The starting design is a 74-residue minibinder that lays two helices against an anti-sigma factor antagonist.

Target: MSVDRADPDTAVIRVSGDLAYTTASPLHAEIDRALQARPGLLVLDFAGLQFIDSTGLSVIVHAWREGQKSGIVLRLRAVPRFLETILDMTGVTGLLARPVGPGAPVTSEPDGQPTVTA

Starting binder: PSEDEQDAIMFRDNREKAIPKLARVKKRLAAARADGGVSEAEVRRLEALVRLMEHTVQDLLFLFRHFKSEAENA

Computed backbone of the complex, before any changes:
Amino acid sequence: MSVDRADPDTAVIRVSGDLAYTTASPLHAEIDRALQARPGLLVLDFAGLQFIDSTGLSVIVHAWREGQKSGIVLRLRAVPRFLETILDMTGVTGLLARPVGPGAPVTSEPDGQPTVTA
Amino acid sequence: PSEDEQDAIMFRDNREKAIPKLARVKKRLAAARADGGVSEAEVRRLEALVRLMEHTVQDLLFLFRHFKSEAENA
């Protein structure tokens, strides 16, 4: 993995190989360092990604949550087709496409029953 | 609910949505195997899609358990 700061407001982290149990912690650490600089935009570049499991996916979700708390937009770049399918099915694509946060969660409530039935 | 509980709920709900989608793709694969007019390349594409979706349905279960455990330990 490598970090690129061609624009001072944009940090780029390039992820290659496997993003799984044994490799997720270095990415998590790189993300934490990048967020400490408070860029407006953090980009994860997946051009070299070969495999991802649930541990890797959880790191992406945590990065998005930390960025939201800090006002930093998280974007993915060069997403391979297999990862695109995984992100779509897991709902992570929808999460990341909301740069102002979970913008319209009201549509997730069940019809016919108000929220008090929980 | 906590942010971890919200994530757990999202992954559970998306797994519930993904299961019928996987079932539909499995039916398309079975139909393609039975239809002599469908190429072997298309059958292999559907087989690969089924494997990817099965992997993802399993990932959704692990993500649900992970964020549920995080919410309970908060």

The binder's first helix meets target R65 and the stretch from T90 to L95. Its second runs along target residues from F51 to H62 and from F82 to T90. Every structure and binding effect here is computed, not measured. Each mutant is built on and compared with the baseline, the best design so far, and its changes carry forward only if it takes over that role.

Binder L52 rests against target F82, T85 and I86, and binder F67 against target S58, V61 and H62. Is L to V at position 52, with F to M at position 67, harmful or helpful?

Prediction: Very harmful, apparently. No reliable bound arrangement emerges, and the blame could lie with either change.

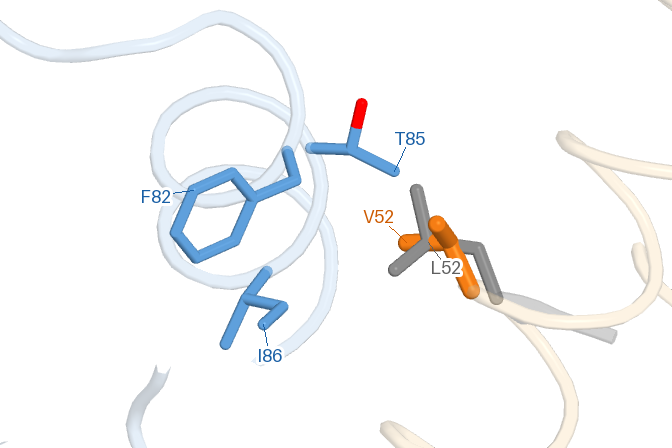
L to V at position 52 beside target F82, T85 and I86, with the old side chain gray, the new one orange and target residues blue. Dashes in these pictures mark polar contacts in a single prediction; the discussion ignores those that don't recur across predictions.

Binder F11 touches target T90 and V92. Does F to D at position 11 leave binding intact?

Prediction: No, it impairs binding severely. The mutant has no dependable placement, perhaps because a charge is costly to bury on this largely nonpolar patch.

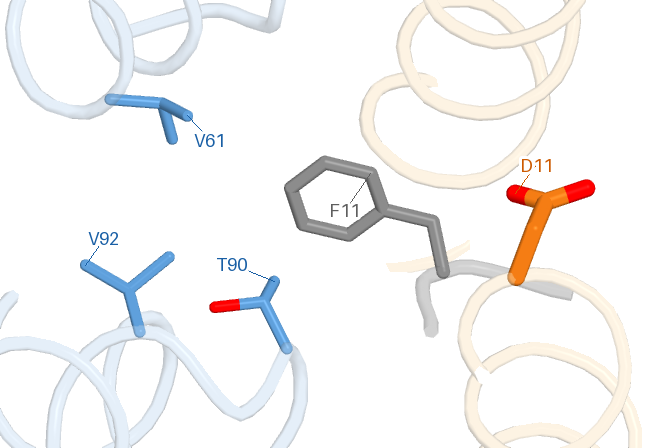
F to D at position 11, overlaid on the baseline pose near target V61, T90 and V92.

Binder A18 just grazes target M89. What's the verdict on A to V at position 18?

Prediction: Unfavorable, with weaker binding. Valine presses against target M89, but binder L52 loses target F82, suggesting that the added bulk shifts the fit.

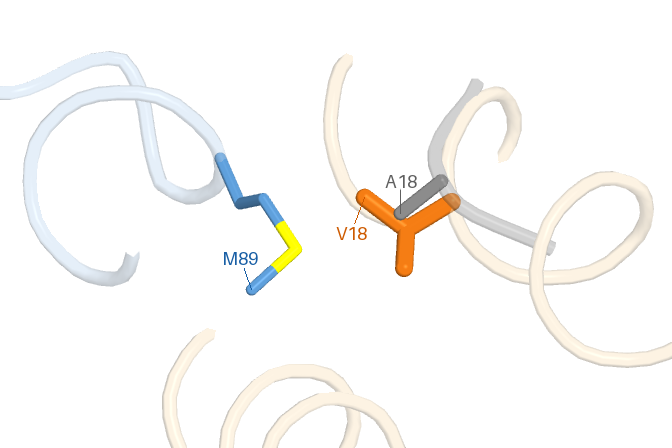
A to V at position 18, beside target M89.

How does F to V at position 11, replacing the ring against target T90 and V92, affect binding strength?

Prediction: It decreases sharply, leaving the binder's placement uncertain. Since valine fails as aspartate does, this site probably needs size as well as hydrophobicity.

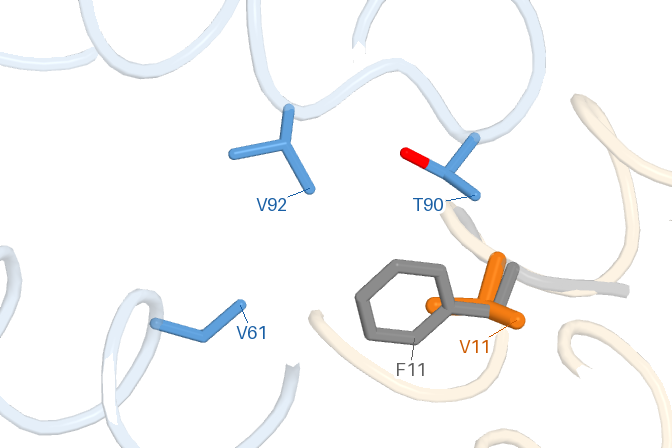
F to V at position 11, overlaid on the baseline pose near target V61, T90 and V92.

Binder T56 sits against target I86 and M89. Does T to V at position 56 lose or gain affinity?

Prediction: It loses a great deal. Valine nearly matches threonine's shape, so the hydroxyl may matter, but there is no trustworthy complex to show how.

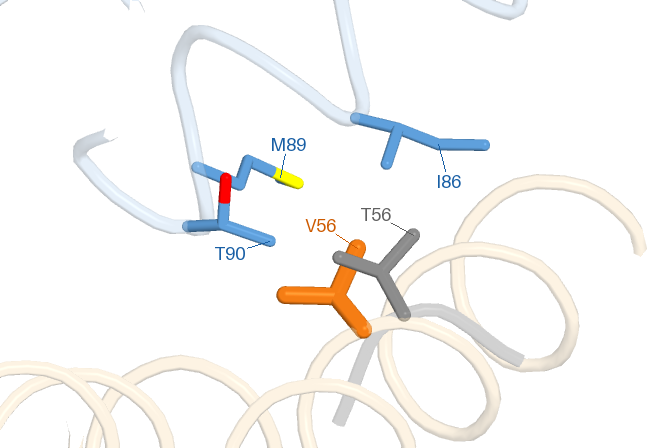
T to V at position 56, with target I86, M89 and T90.

Binder D4 has no steady partner, while binder F67 meets target S58, V61 and H62. Does D to A at position 4, with F to I at position 67, make a weaker or stronger binder?

Prediction: Far weaker, it appears, with no settled docking. Losing the aromatic ring is a plausible cause, though it is not tested alone.

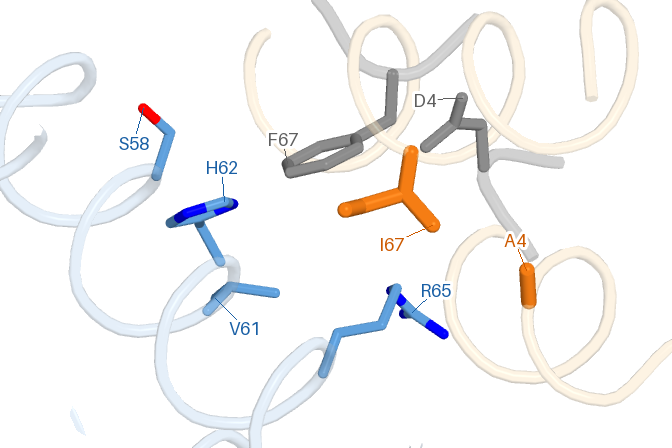
F to I at position 67 and D to A at position 4, with target S58, V61, H62 and R65.

Binder M53 leans on target M89. Is M to L at position 53 harmful or helpful?

Prediction: Very harmful, apparently. The complex becomes uncertain; branched leucine may not fit where flexible methionine does.

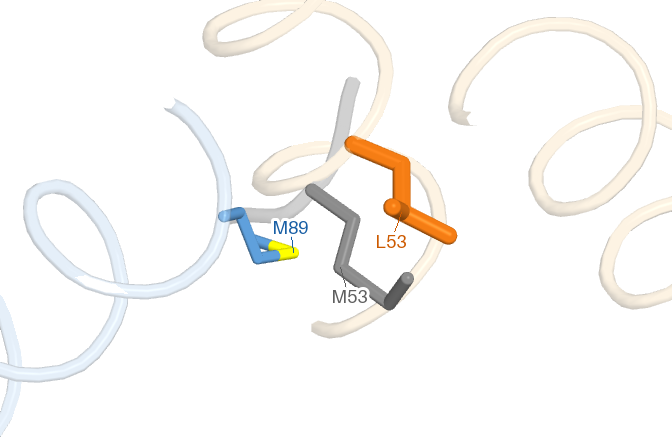
M to L at position 53, beside target M89.

Binder L60 lies against target T90. Does L to S at position 60 leave binding intact?

Prediction: No, it impairs binding badly. No clear binding mode remains, and small, polar serine likely leaves a gap in the hydrophobic face.

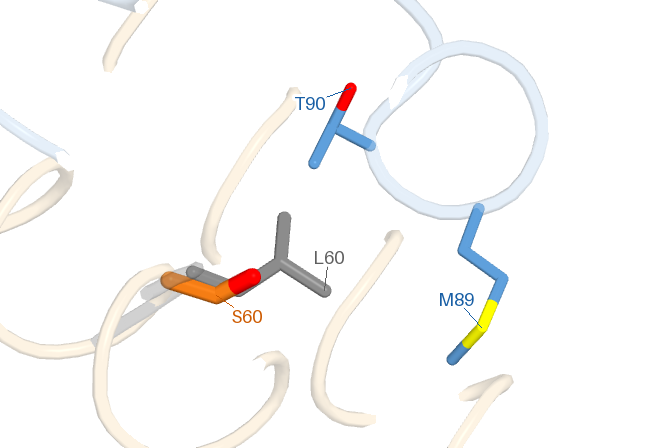
L to S at position 60, overlaid on the baseline pose near target M89 and T90.

What's the verdict on M to A at position 53, which shortens the side chain touching target M89?

Prediction: Unfavorable, with much weaker binding and no reliable placement. Taken with leucine, this suggests that methionine's reach and shape both count.

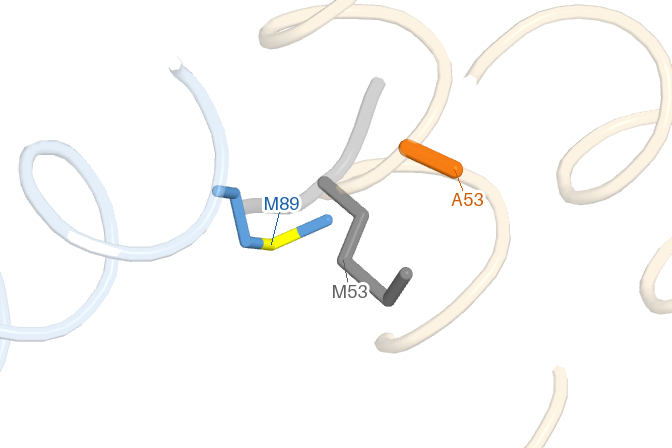
M to A at position 53, beside target M89.

Binder L63 nestles among target S54, L57 and S58. What does L to M at position 63 do to binding strength?

Prediction: It decreases steeply. There is no dependable complex to inspect, but this spot may prefer leucine's compact, branched shape.

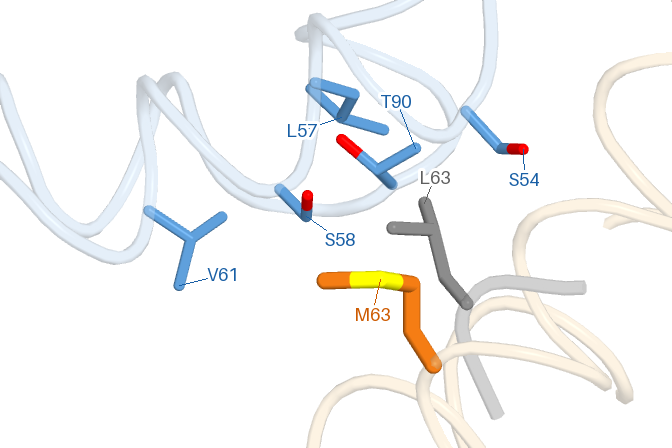
L to M at position 63, with target S54, L57, S58 and V61.

Binder D59 contacts target D53, S54 and L57. Does D to I at position 59 lose or gain affinity?

Prediction: It gains a great deal, and this mutant becomes the baseline. Isoleucine keeps target D53 and S54 and trades L57 for I86. It probably relieves repulsion between neighboring aspartates while adding hydrophobic contact.

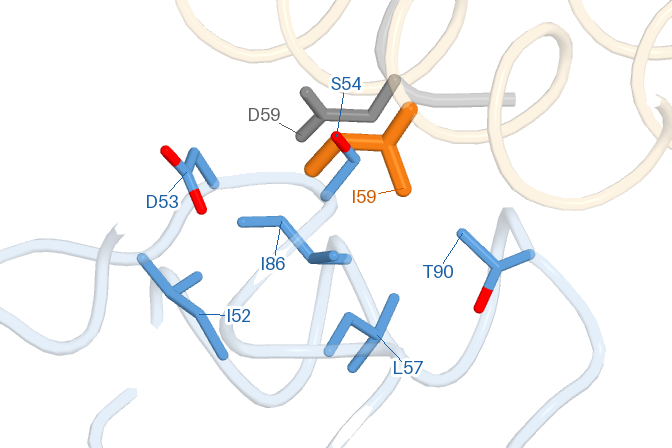
D to I at position 59, with target D53, S54, L57 and I86.

Binder T56 touches target I86 and M89, and binder L63 now touches target L57 and S58. Does T to K at position 56, with L to F at position 63, make a weaker or stronger partner?

Prediction: Far weaker, it appears, with no convincing docking. Either larger side chain could crowd the interface.

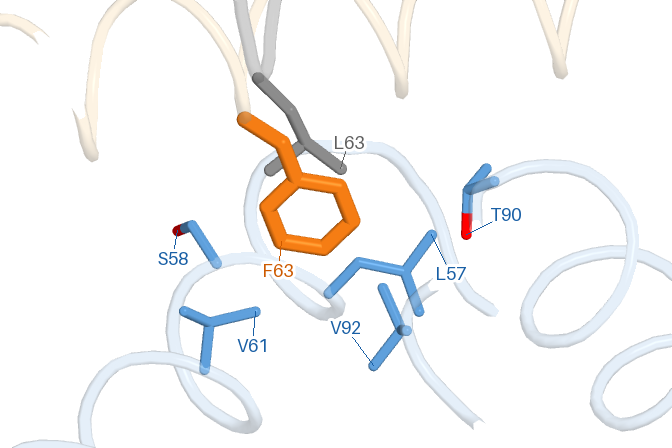
L to F at position 63, with target L57, S58 and V61.

Binder D7 forms salt bridges with target R65 and R98, while binder I59 meets target D53, S54 and I86. Is D to A at position 7, with I to V at position 59, harmful or helpful?

Prediction: Very harmful, apparently, and the placement is uncertain. Lost charge pairing, shorter reach at position 59, or both could be responsible.

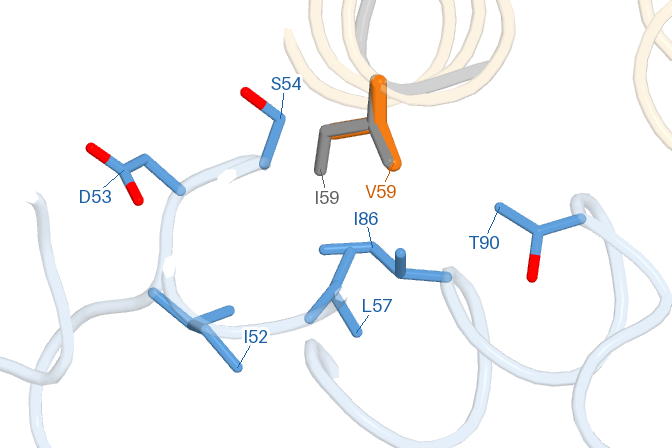
I to V at position 59, with target D53, S54 and I86.

Binder L52 contacts target F82, T85 and I86, and binder L63 target L57 and S58. Does L to M at position 52, with L to I at position 63, leave binding intact?

Prediction: No, it impairs binding severely. Binder I63 keeps its partners, but M52 loses target I86. Binder H55 and F62 also slip from target D53 and S54, respectively, hinting at a shifted helix.

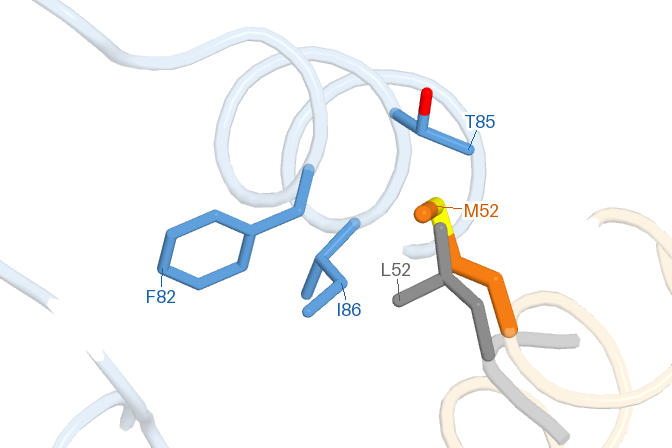
L to M at position 52, with target F82, T85 and I86.

Binder F67 currently rests on target V61. What's the verdict on F to Y at position 67?

Prediction: Favorable, with stronger binding, so Y67 joins I59 in the baseline. Tyrosine only brushes target S58, V61 and R65, while target S54 gains binder L63 and loses binder F62. A hydroxyl may suit this partly polar edge, but the contacts don't clearly explain the gain.

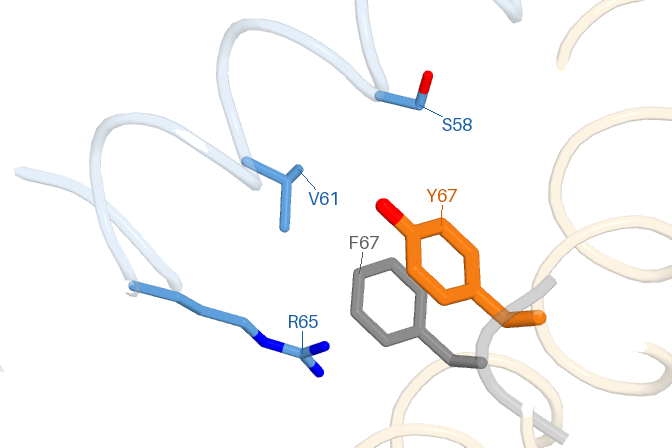
F to Y at position 67, with target S58, V61 and R65.

Binder H55 lies against target F51 and hydrogen-bonds to the backbone of target I52. How does H to I at position 55 affect binding strength?

Prediction: It decreases sharply. Isoleucine merely skims target I52 and D53, and binder I59 loses target I86. New contacts elsewhere, including binder F11 with target L95, seem unable to offset the missing ring and hydrogen bond.

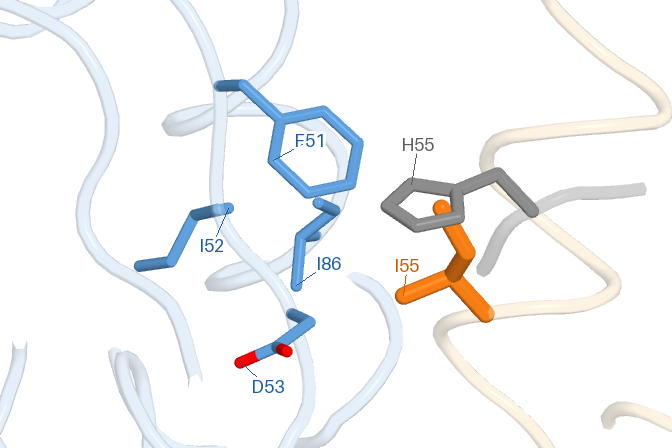
H to I at position 55, with target F51, I52 and D53.

Does H to L at position 55, replacing that same link to target F51 and I52, lose or gain affinity?

Prediction: It loses heavily. Leucine meets target D53 and S54 instead, and contacts reshuffle along both helices. Neither aliphatic replacement can hydrogen-bond through its side chain, a likely shared cause.

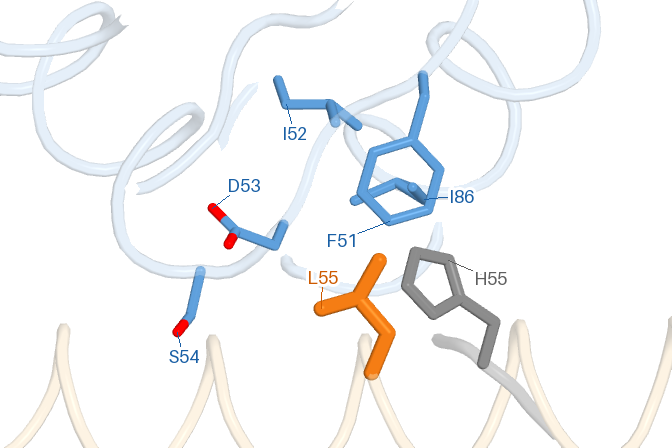
H to L at position 55, with target F51, I52, D53 and S54.

In this baseline, binder T56 touches target M89. Does T to Y at position 56 make a weaker or stronger partner?

Prediction: Far weaker, it appears, with no settled complex. The ring is probably too large, although valine's failure suggests that size is not the only constraint.

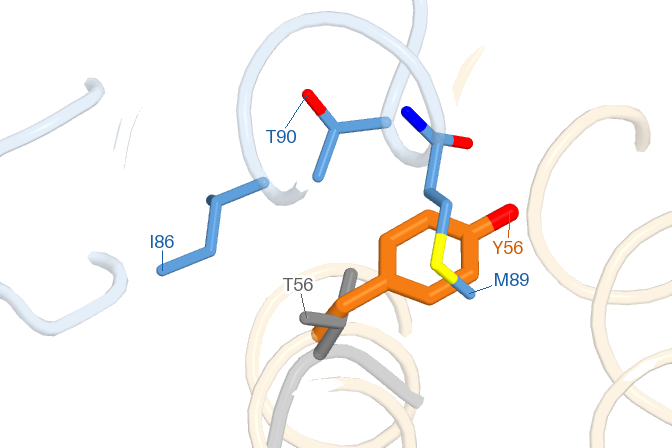
T to Y at position 56, overlaid on the baseline pose near target I86, M89 and T90.

Binder D7 forms a salt bridge with target R65, and binder F62 grazes target S54. Is D to L at position 7, with F to D at position 62, harmful or helpful?

Prediction: Helpful, apparently, and both are kept. Leucine reaches target V61, R65 and L95, aspartate settles against target S54, and binder Y67 now rests on target V61. Added hydrophobic contact, a polar neighbor for the serine, or both may explain the gain.

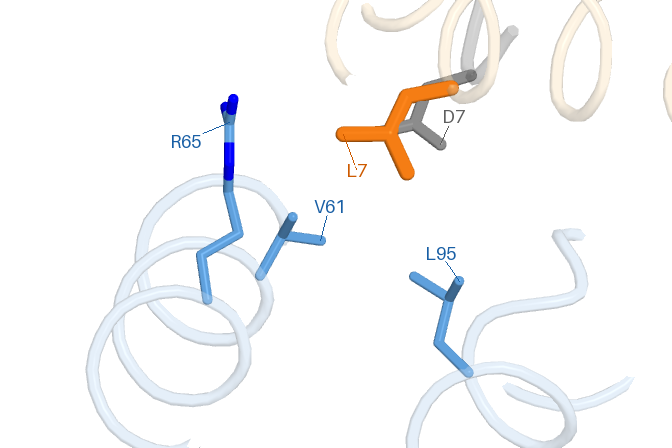
D to L at position 7, with target V61, R65 and L95.

The best design overall carries L7, I59, D62 and Y67. It has a confidently modelled interface and is predicted to bind far better than the start.

Final binder: PSEDEQLAIMFRDNREKAIPKLARVKKRLAAARADGGVSEAEVRRLEALVRLMEHTVQILLDLFRHYKSEAENA

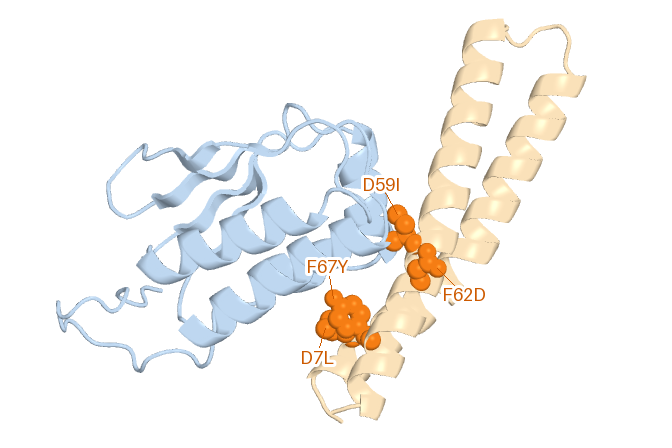
The final complex, with the target pale blue, the binder pale orange and side chains that differ from the start as orange spheres.

For this target, the predictions favor a closely fitted, mostly hydrophobic face. That means a large ring at binder position 11 against target T90 and V92, methionine at 53 against target M89, and leucines at 60 and 63 against target T90 and L57, respectively. The clearest gain comes from isoleucine at binder position 59, beside target D53 and I86. Among polar binder residues, they favor H55, with its hydrogen bond to the target backbone, and compact T56.

Toward the edges, they prefer tyrosine to phenylalanine at binder position 67. Binder L7 and D62 are supported only as a pair, and L52 looks worth keeping, though it is never changed alone. On the binder, the predictions discourage aspartate at 11 or 59, small side chains at 11, 53 or 60, and extra bulk at 18 or 56. Even conservative swaps at 53, 56 and 63 carry a large predicted cost.